Engineer: The target is a Roadblock/LAMTOR2 domain-containing protein from Candidatus Heimdallarchaeota archaeon: MGNPEAAFDKVLKKRLAKSNISRSEALSIILFELKKKSNFLSCVLTDNNGLLMAEDLHPQDNRDNFSATSGLITDTAEKLSDYLGVGGVSLSYFVTQTNIIWMKSIYLPDCNVRLILLAVKRNSLLTKMPKSTLKLLGKEKVFIPSLLEVASKYIRDFCDE

The starting nanobody, numbered sequentially along its chain: QVQLQESGGGLVQAGGSLRLSCAASERDPGVDTMGWFRQAPGREREFLAQISWIRGRAYYAESVKDRTTISRDNAKNTVYLEMNNLNADDTGIYFCAAMRFDDSRRKRIPLYWGQGTQVTVSS

Here is the predicted structure of the unmutated complex.
């Protein structure tokens, strides 16, 4: 399959078709499959204040640090939007020496709540790529955002009550 | 590319019922919701109902919710609209739409439209 977002959607459609699936179970499946398709090390879903709703963490990662990180990024994005007079931030990523940190804001229109999906993967920049790094990040920007959009539509449908 | 095919339109007597279907040629991973709209001549396209693919959650326009039902069959990639107690104001072209939620605009945006099917209500 040449379209990774279509493959991801197909897997989620199949795994989430159970008639009595709980929200907690559905969220666990979504995060697990997102990690598999994206090579994320850790994923968490929080509310706007960092309160944890679901997680799938690498064994060495701390949930409290991820909750705090979600809150910090959200606060910073709001201040940035206010200072620049731009619209709200729906997607961001940060490139660090060891990792790339992705954040997706997920709006729930029926209950007027925002959820934050925070995900972390290895920064392959450690290997050998000053200029080809920008090219690789461009490709990851295309694939990762598409996977995050698929995850968002499933999270929204299970959480927006 | 998703193509939407409406069917079930035609001439209906006042007081009668409308039963439309919309088959999607394939599933777009970005589409989360299917909707029905209608357009009377000289008027703007009017939202009627929507249903989510994943859990089948339905929402209806207030003006028609008492007599309208939307449903879906995920195995057939098909969504249905049933509307009862029709009157002359229900005459128009009925459109199916496949929609995604746009988080930055905080609203659902149609990505694909069907060609529409004419419904005419006679007295």
């Amino acid at each position: 399959m040449g379209n990774p977002e279509a493959a991801f959607d197909k897997v989620l459609k199949k795994r989430l078709a159970k008639s009595n699936i709980s929200r907690s179970e559905a969220l666990s499946i979504i995060l697990f499959e997102l990690k598999k398709k994206s090579n994320f090390l850790s994923c968490v879903l929080t509310d706007n204040n960092g309160l944890l709703m679901a997680e799938d963490l690498h064994p060495q990662d701390n949930r409290d640090n991820f909750s705090a990180t979600s809150g910090l990024i959200t606060d910073t994005a709001e201040k940035l939007s206010d200072y620049l007079g731009v619209g709200g931030v729906s997607l961001s990523y940060f490139v660090t020496q060891t990792n790339i940190i992705w954040m997706k804001s997920i709006y729930l229109p029926d209950c007027n709540v925002r959820l934050i999906l925070l995900a972390v993967k290895r920064n392959s920049l450690l290997t050998k790529m000053p200029k080809s790094t920008l090219k690789l990040l461009g490709k990851e920007k295309v694939f990762i955002p598409s996977l995050l959009e698929v995850a968002s539509k499933y999270i929204r449908d299970f959480c927006d009550e | 590319q998703v193509q939407l095919q409406e069917s079930g339109g035609g001439l209906v007597q006042a007081g009668g019922s409308l039963r439309l279907s919309c088959a999607a040629s394939e599933r777009d991973p970005g589409v989360d919701t299917m909707g029905w709209f209608r357009q009377a001549p000289g008027r703007e396209r009017e939202f009627l109902a929507q249903i989510s693919w994943i859990r089948g959650r339905a929402y209806y326009a207030e003006s028609v919710k008492d007599r309208t039902t939307i449903s879906r069959d995920n195995a057939k990639n098909t969504v249905y609209l049933e509307m009862n107690n029709l009157n002359a104001d229900d005459t128009g072209i009925y459109f199916c739409a496949a929609m995604r939620f746009d988080d930055s605009r905080r609203k659902r945006i149609p990505l694909y439209w069907g060609q529409g099917t004419q419904v005419t209500v006679s007295s």

Analyst: All structures and binding outcomes here are predictions from modeled complexes, not measurements.

Engineer: Rate the binder with tyrosine in place of Ile54 and lysine in place of Asp103: helps, hurts, or neutral?

Analyst: Hurts badly, with no reliable pose predicted. Ile54 in CDR2 rests against the target's helix at Tyr154 and Phe158, where tyrosine may be too bulky. Asp103 in CDR3 forms salt bridges with target Lys104 and Arg156, which lysine would probably repel. Either mutation could be responsible.

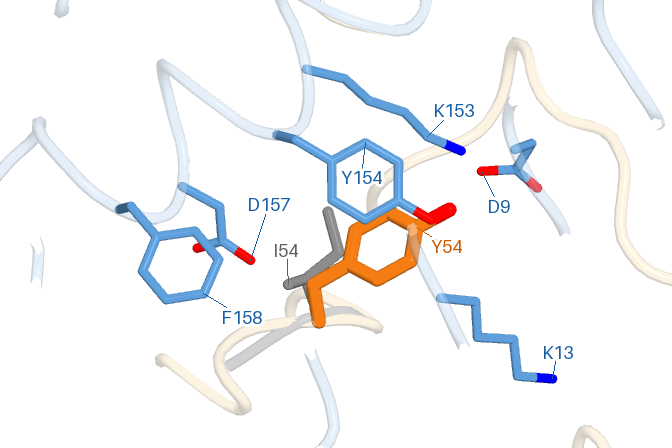
Tyrosine in place of Ile54, overlaid on the reference pose near target Tyr154 and Phe158, with the old side chain gray, the new one orange and target residues blue. Here and below, any dashes link polar atoms that lie close in one sampled model; the text counts only contacts that most of the models share.

Engineer: What's the likely effect of glutamate in place of Arg57 and lysine in place of Arg106?

Analyst: Likely a large loss in binding, without a dependable pose. Arg57 in CDR2 pairs with target Asp110 and touches Asp160, so glutamate would put an acid among acids. Lysine keeps the charge of CDR3's Arg106, but may fit differently against target Tyr107.

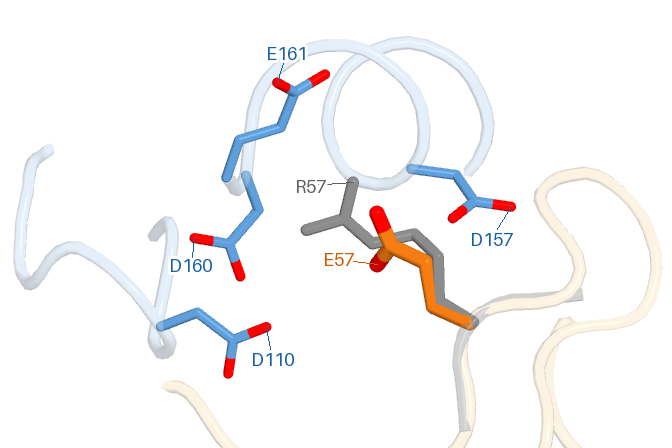
Glutamate in place of Arg57, overlaid on the reference pose near target Asp110, Asp157 and Asp160.

Engineer: How do threonine in place of Ser52 and alanine in place of Pro110 affect binding?

Analyst: Neutral, as predicted. Threonine keeps this CDR2 position's hydrogen bond to target Asp157 and adds packing against it. Binder position 110 makes no lasting contact either way, while binder Arg55 loses its salt bridge to target Glu161. The starting design remains the reference.

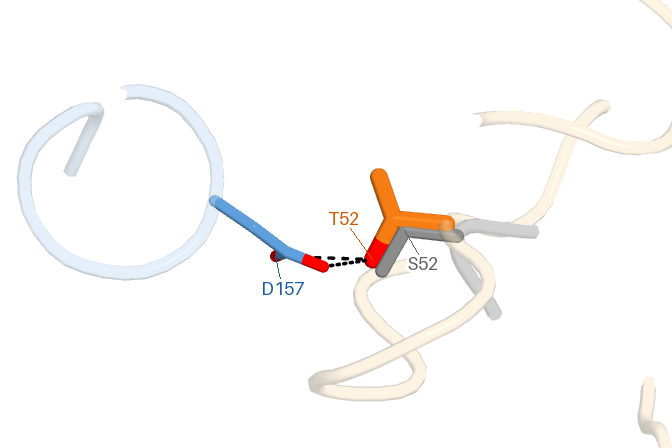
Threonine in place of Ser52, beside target Asp157.

Engineer: Is threonine in place of Ser52, with alanine in place of Ser104, an upgrade?

Analyst: Yes, a predicted upgrade, and the new reference. Thr52 again bonds to and packs against target Asp157, plausibly through its extra methyl group. CDR3 position 104 only grazes target Ser90, before and after. The previous candidate also has Thr52, so the accompanying mutation seems to matter, though its contacts don't show why.

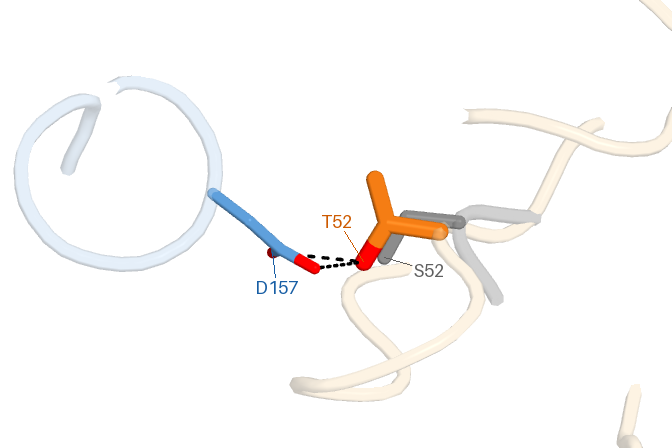
Threonine in place of Ser52, with target Asp157.

Engineer: With asparagine in place of Val31 and histidine in place of Arg57, is binding stronger or weaker?

Analyst: Much weaker in the prediction, which yields no trustworthy pose. Arg57 in the reference forms salt bridges with target Asp110 and Asp157, and shorter, mostly neutral histidine probably cannot. Val31 in CDR1 bonds to target Lys153 through its backbone, so asparagine might act by changing the loop's shape.

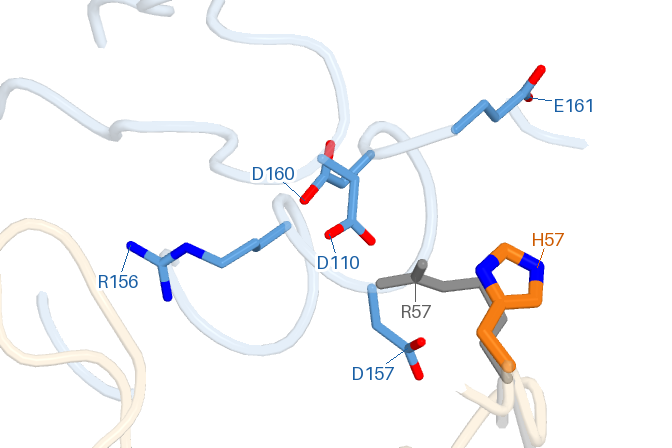
Histidine in place of Arg57, near target Asp110, Asp157 and Asp160.

Engineer: Does asparagine in place of Arg27, with threonine in place of Asp103, help, hurt, or neither?

Analyst: It's predicted to hurt a great deal. In CDR1, Asn27 trades a like-charge contact with target Lys13 for a hydrogen bond. But Thr103 loses the salt bridges to target Lys104 and Arg156 and the bond to Tyr107's backbone. The pose shifts, and binder Arg57 releases target Asp110. I suspect Asp103 anchors CDR3.

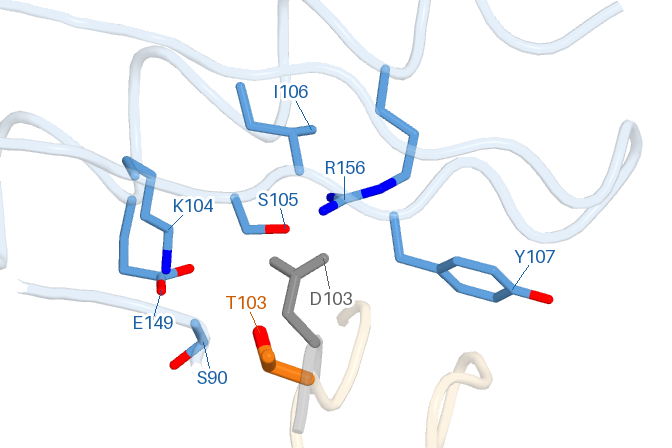
Threonine in place of Asp103, near target Lys104, Tyr107 and Arg156.

Engineer: What's the likely effect of tyrosine in place of both Ile54 and Arg106?

Analyst: Likely a steep loss in binding, with the placement uncertain. Both reference side chains lie against target aromatics: Ile54 on Tyr154 and Phe158, Arg106 on Tyr107. Rigid rings may not fit there. Tyr54 also appears in the first candidate, which makes it suspect without isolating it.

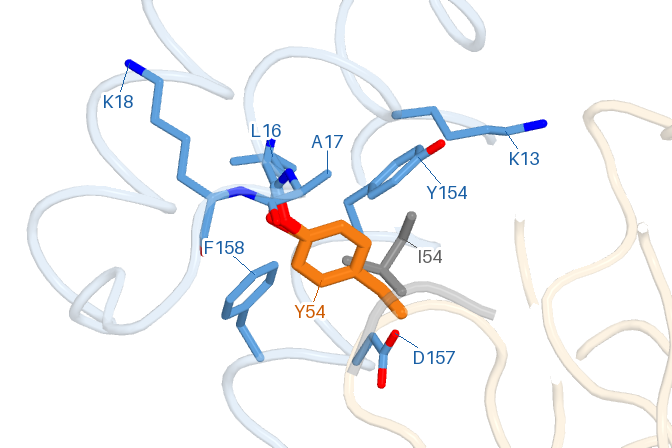
Tyrosine in place of Ile54, near target Leu16, Tyr154 and Phe158.

Engineer: What's the effect on binding of isoleucine in place of Val31, serine in place of Thr52 and valine in place of Phe101?

Analyst: Strongly negative, with no credible pose predicted. Serine gives up threonine's packing on target Asp157. Valine shrinks a CDR3 side chain lying across target Tyr107, Pro109 and Arg156. Isoleucine might disturb the backbone bond to target Lys153. Their shares can't be separated here.

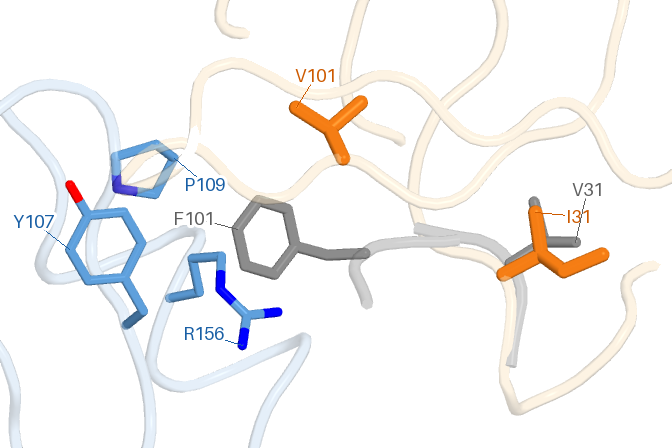
Valine in place of Phe101 and isoleucine in place of Val31, overlaid on the reference pose with target Tyr107, Pro109 and Arg156.

Engineer: Is serine in place of Arg27, with glutamate in place of Asp32 and valine in place of Phe101, an upgrade?

Analyst: Yes, a predicted upgrade, and all three carry into the reference. Ser27 removes a positive charge beside target Lys13. Glu32 in CDR1 keeps the packing on target Lys153 and, probably through its extra length, forms a salt bridge with Arg156. Val101 loses target Tyr107 but still touches Pro109 and Arg156, so valine alone is unlikely to explain the previous result.

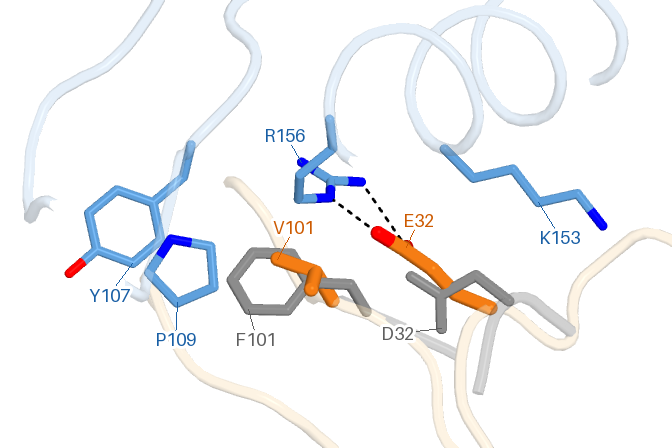
Valine in place of Phe101 and glutamate in place of Asp32, with target Tyr107, Pro109, Lys153 and Arg156.

Engineer: Stronger or weaker binding with isoleucine in place of Trp53 and glycine in place of Arg108?

Analyst: Predicted to be weaker. CDR2 position 53 only brushes target Asp157 with either residue. Arg108 in CDR3 lies against target Pro109 and pairs with Asp110 and Asp160, and glycine loses all of that. This seems the likelier cause, despite new hydrogen bonds to target Lys13 from binder Ser27 and Asn77.

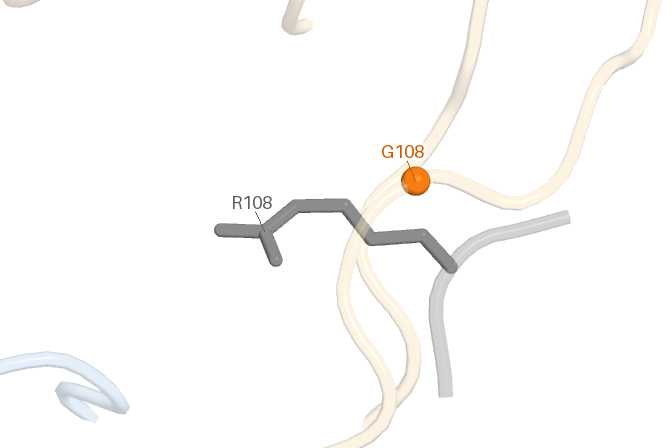
Glycine in place of Arg108, with the earlier binder overlaid on the new pose and no target residue close enough to draw.

Engineer: Rate arginine in place of Gly30 and methionine in place of Thr33: helps, hurts, or neutral?

Analyst: Helps, by the prediction, and this becomes the reference. Neither original CDR1 residue holds a target contact. Arg30 only skims target Lys153, Met33 makes no lasting contact, and binder Tyr59 loses its hydrogen bonds to the target. The contacts don't explain the gain.

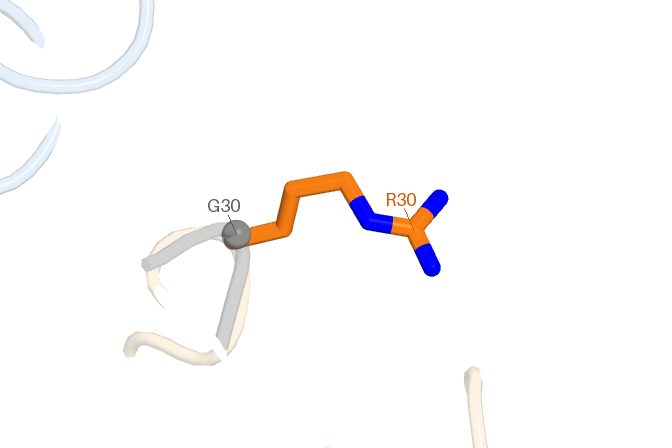
Arginine in place of Gly30, with no target residue close enough to draw.

Engineer: What's the likely effect of valine in place of Ile54 and phenylalanine in place of Arg57?

Analyst: Likely a loss in binding. Smaller Val54 keeps target Tyr154 and Phe158 but no longer reaches Lys13 and Leu16. Phe57 gives up arginine's salt bridges and hydrogen bonds, hardly meeting target Asp160 and Glu161. An uncharged ring seems a poor match for that acidic patch.

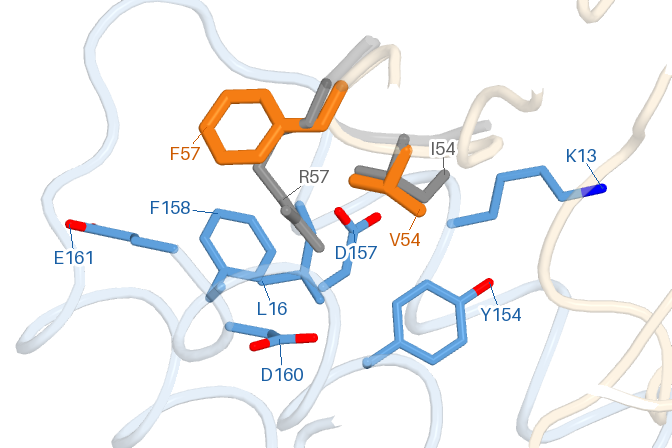
Valine in place of Ile54 and phenylalanine in place of Arg57, with target Leu16, Tyr154, Asp157, Phe158 and Asp160.

Engineer: How is binding affected by isoleucine in place of Glu32, tyrosine in place of Arg55 and asparagine in place of Arg106?

Analyst: Very negatively, with no convincing pose predicted. Isoleucine cannot keep the salt bridge to target Arg156. Arg55 in CDR2 lies along target Asp157 and Phe158, where tyrosine may fit poorly, and asparagine may be too short to cover target Tyr107.

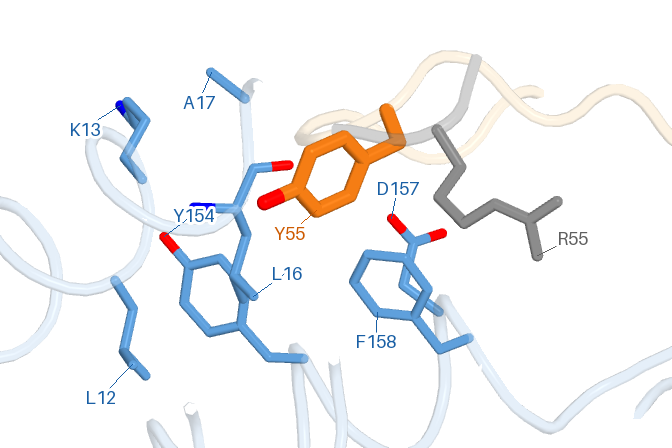
Tyrosine in place of Arg55, near target Leu16, Asp157 and Phe158.

Engineer: Is tryptophan in place of Glu32, with asparagine in place of Ile54, an upgrade?

Analyst: No, a major predicted downgrade, and the pose is unresolved. Tryptophan puts uncharged bulk where Glu32 pairs with target Arg156. Asparagine brings a polar group to the largely hydrophobic patch of target Leu16, Tyr154 and Phe158. Both plausibly contribute.

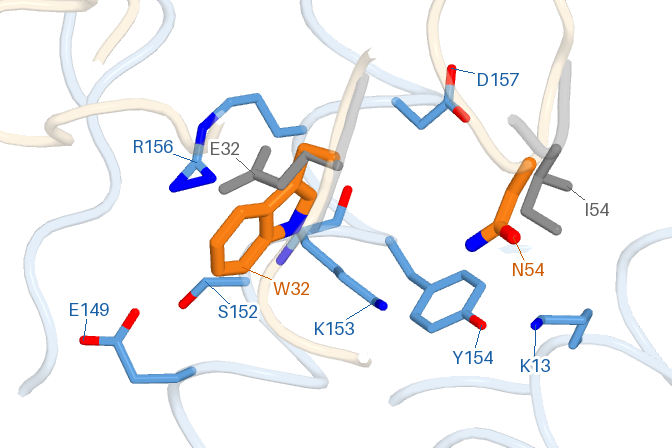
Asparagine in place of Ile54 and tryptophan in place of Glu32, overlaid on the reference pose near target Lys153, Tyr154 and Arg156.

Engineer: Stronger or weaker binding with lysine in place of Glu32 and valine in place of Arg106?

Analyst: Far weaker, as modeled, with no reliable placement. Lysine would face target Lys153 and Arg156 with a like charge. Valine would remove the like charge near target Arg114, but may forfeit the packing on Tyr107.

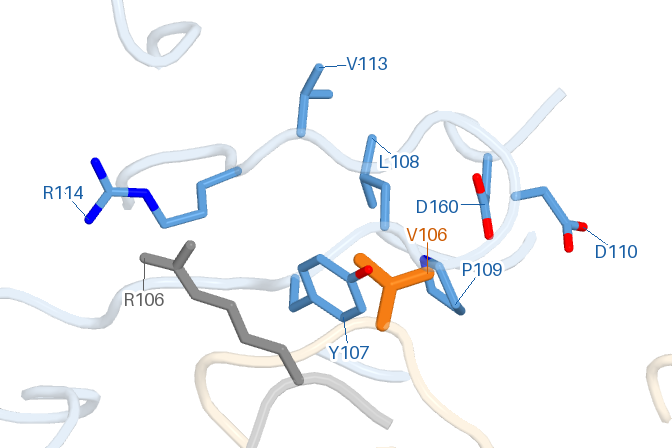
Valine in place of Arg106, overlaid on the reference pose near target Tyr107 and Arg114.

Engineer: Which design comes out best overall?

Analyst: The one carrying Ser27, Arg30, Glu32, Met33, Thr52, Val101 and Ala104. It is predicted to bind far better than the start, with a confidently modeled interface.

Its sequence: QVQLQESGGGLVQAGGSLRLSCAASESDPRVEMMGWFRQAPGREREFLAQITWIRGRAYYAESVKDRTTISRDNAKNTVYLEMNNLNADDTGIYFCAAMRVDDARRKRIPLYWGQGTQVTVSS

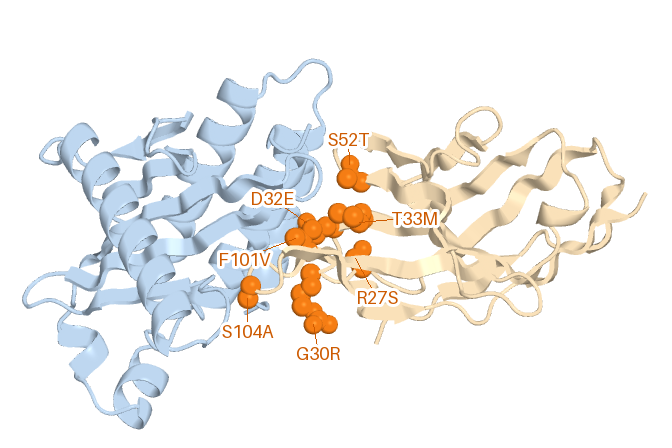
The final complex, with the target pale blue, the binder pale orange and side chains that differ from the start as orange spheres.

Engineer: What does this target want from a binder?

Analyst: The predictions favor matched charges around a snug hydrophobic contact, though mutations always come in groups, so individual roles are inferred. Binder Glu32 and Asp103 supply acids for target Arg156, with Asp103 also reaching Lys104. Binder Arg57 and Arg108 meet the acidic patch around target Asp110. Binder Ile54 fits against target Leu16, Tyr154 and Phe158, while Thr52 and Arg55 hold Asp157. Binder Val101 and Arg106 cover the area around target Tyr107, and the backbone at Pro29 and Val31 bonds to target Lys153.

The predictions argue against removing or reversing those paired charges, or making binder position 54 bulkier, smaller or polar. Candidates that replace Val31 or Arg106 also fare poorly, although the accompanying mutations may be responsible.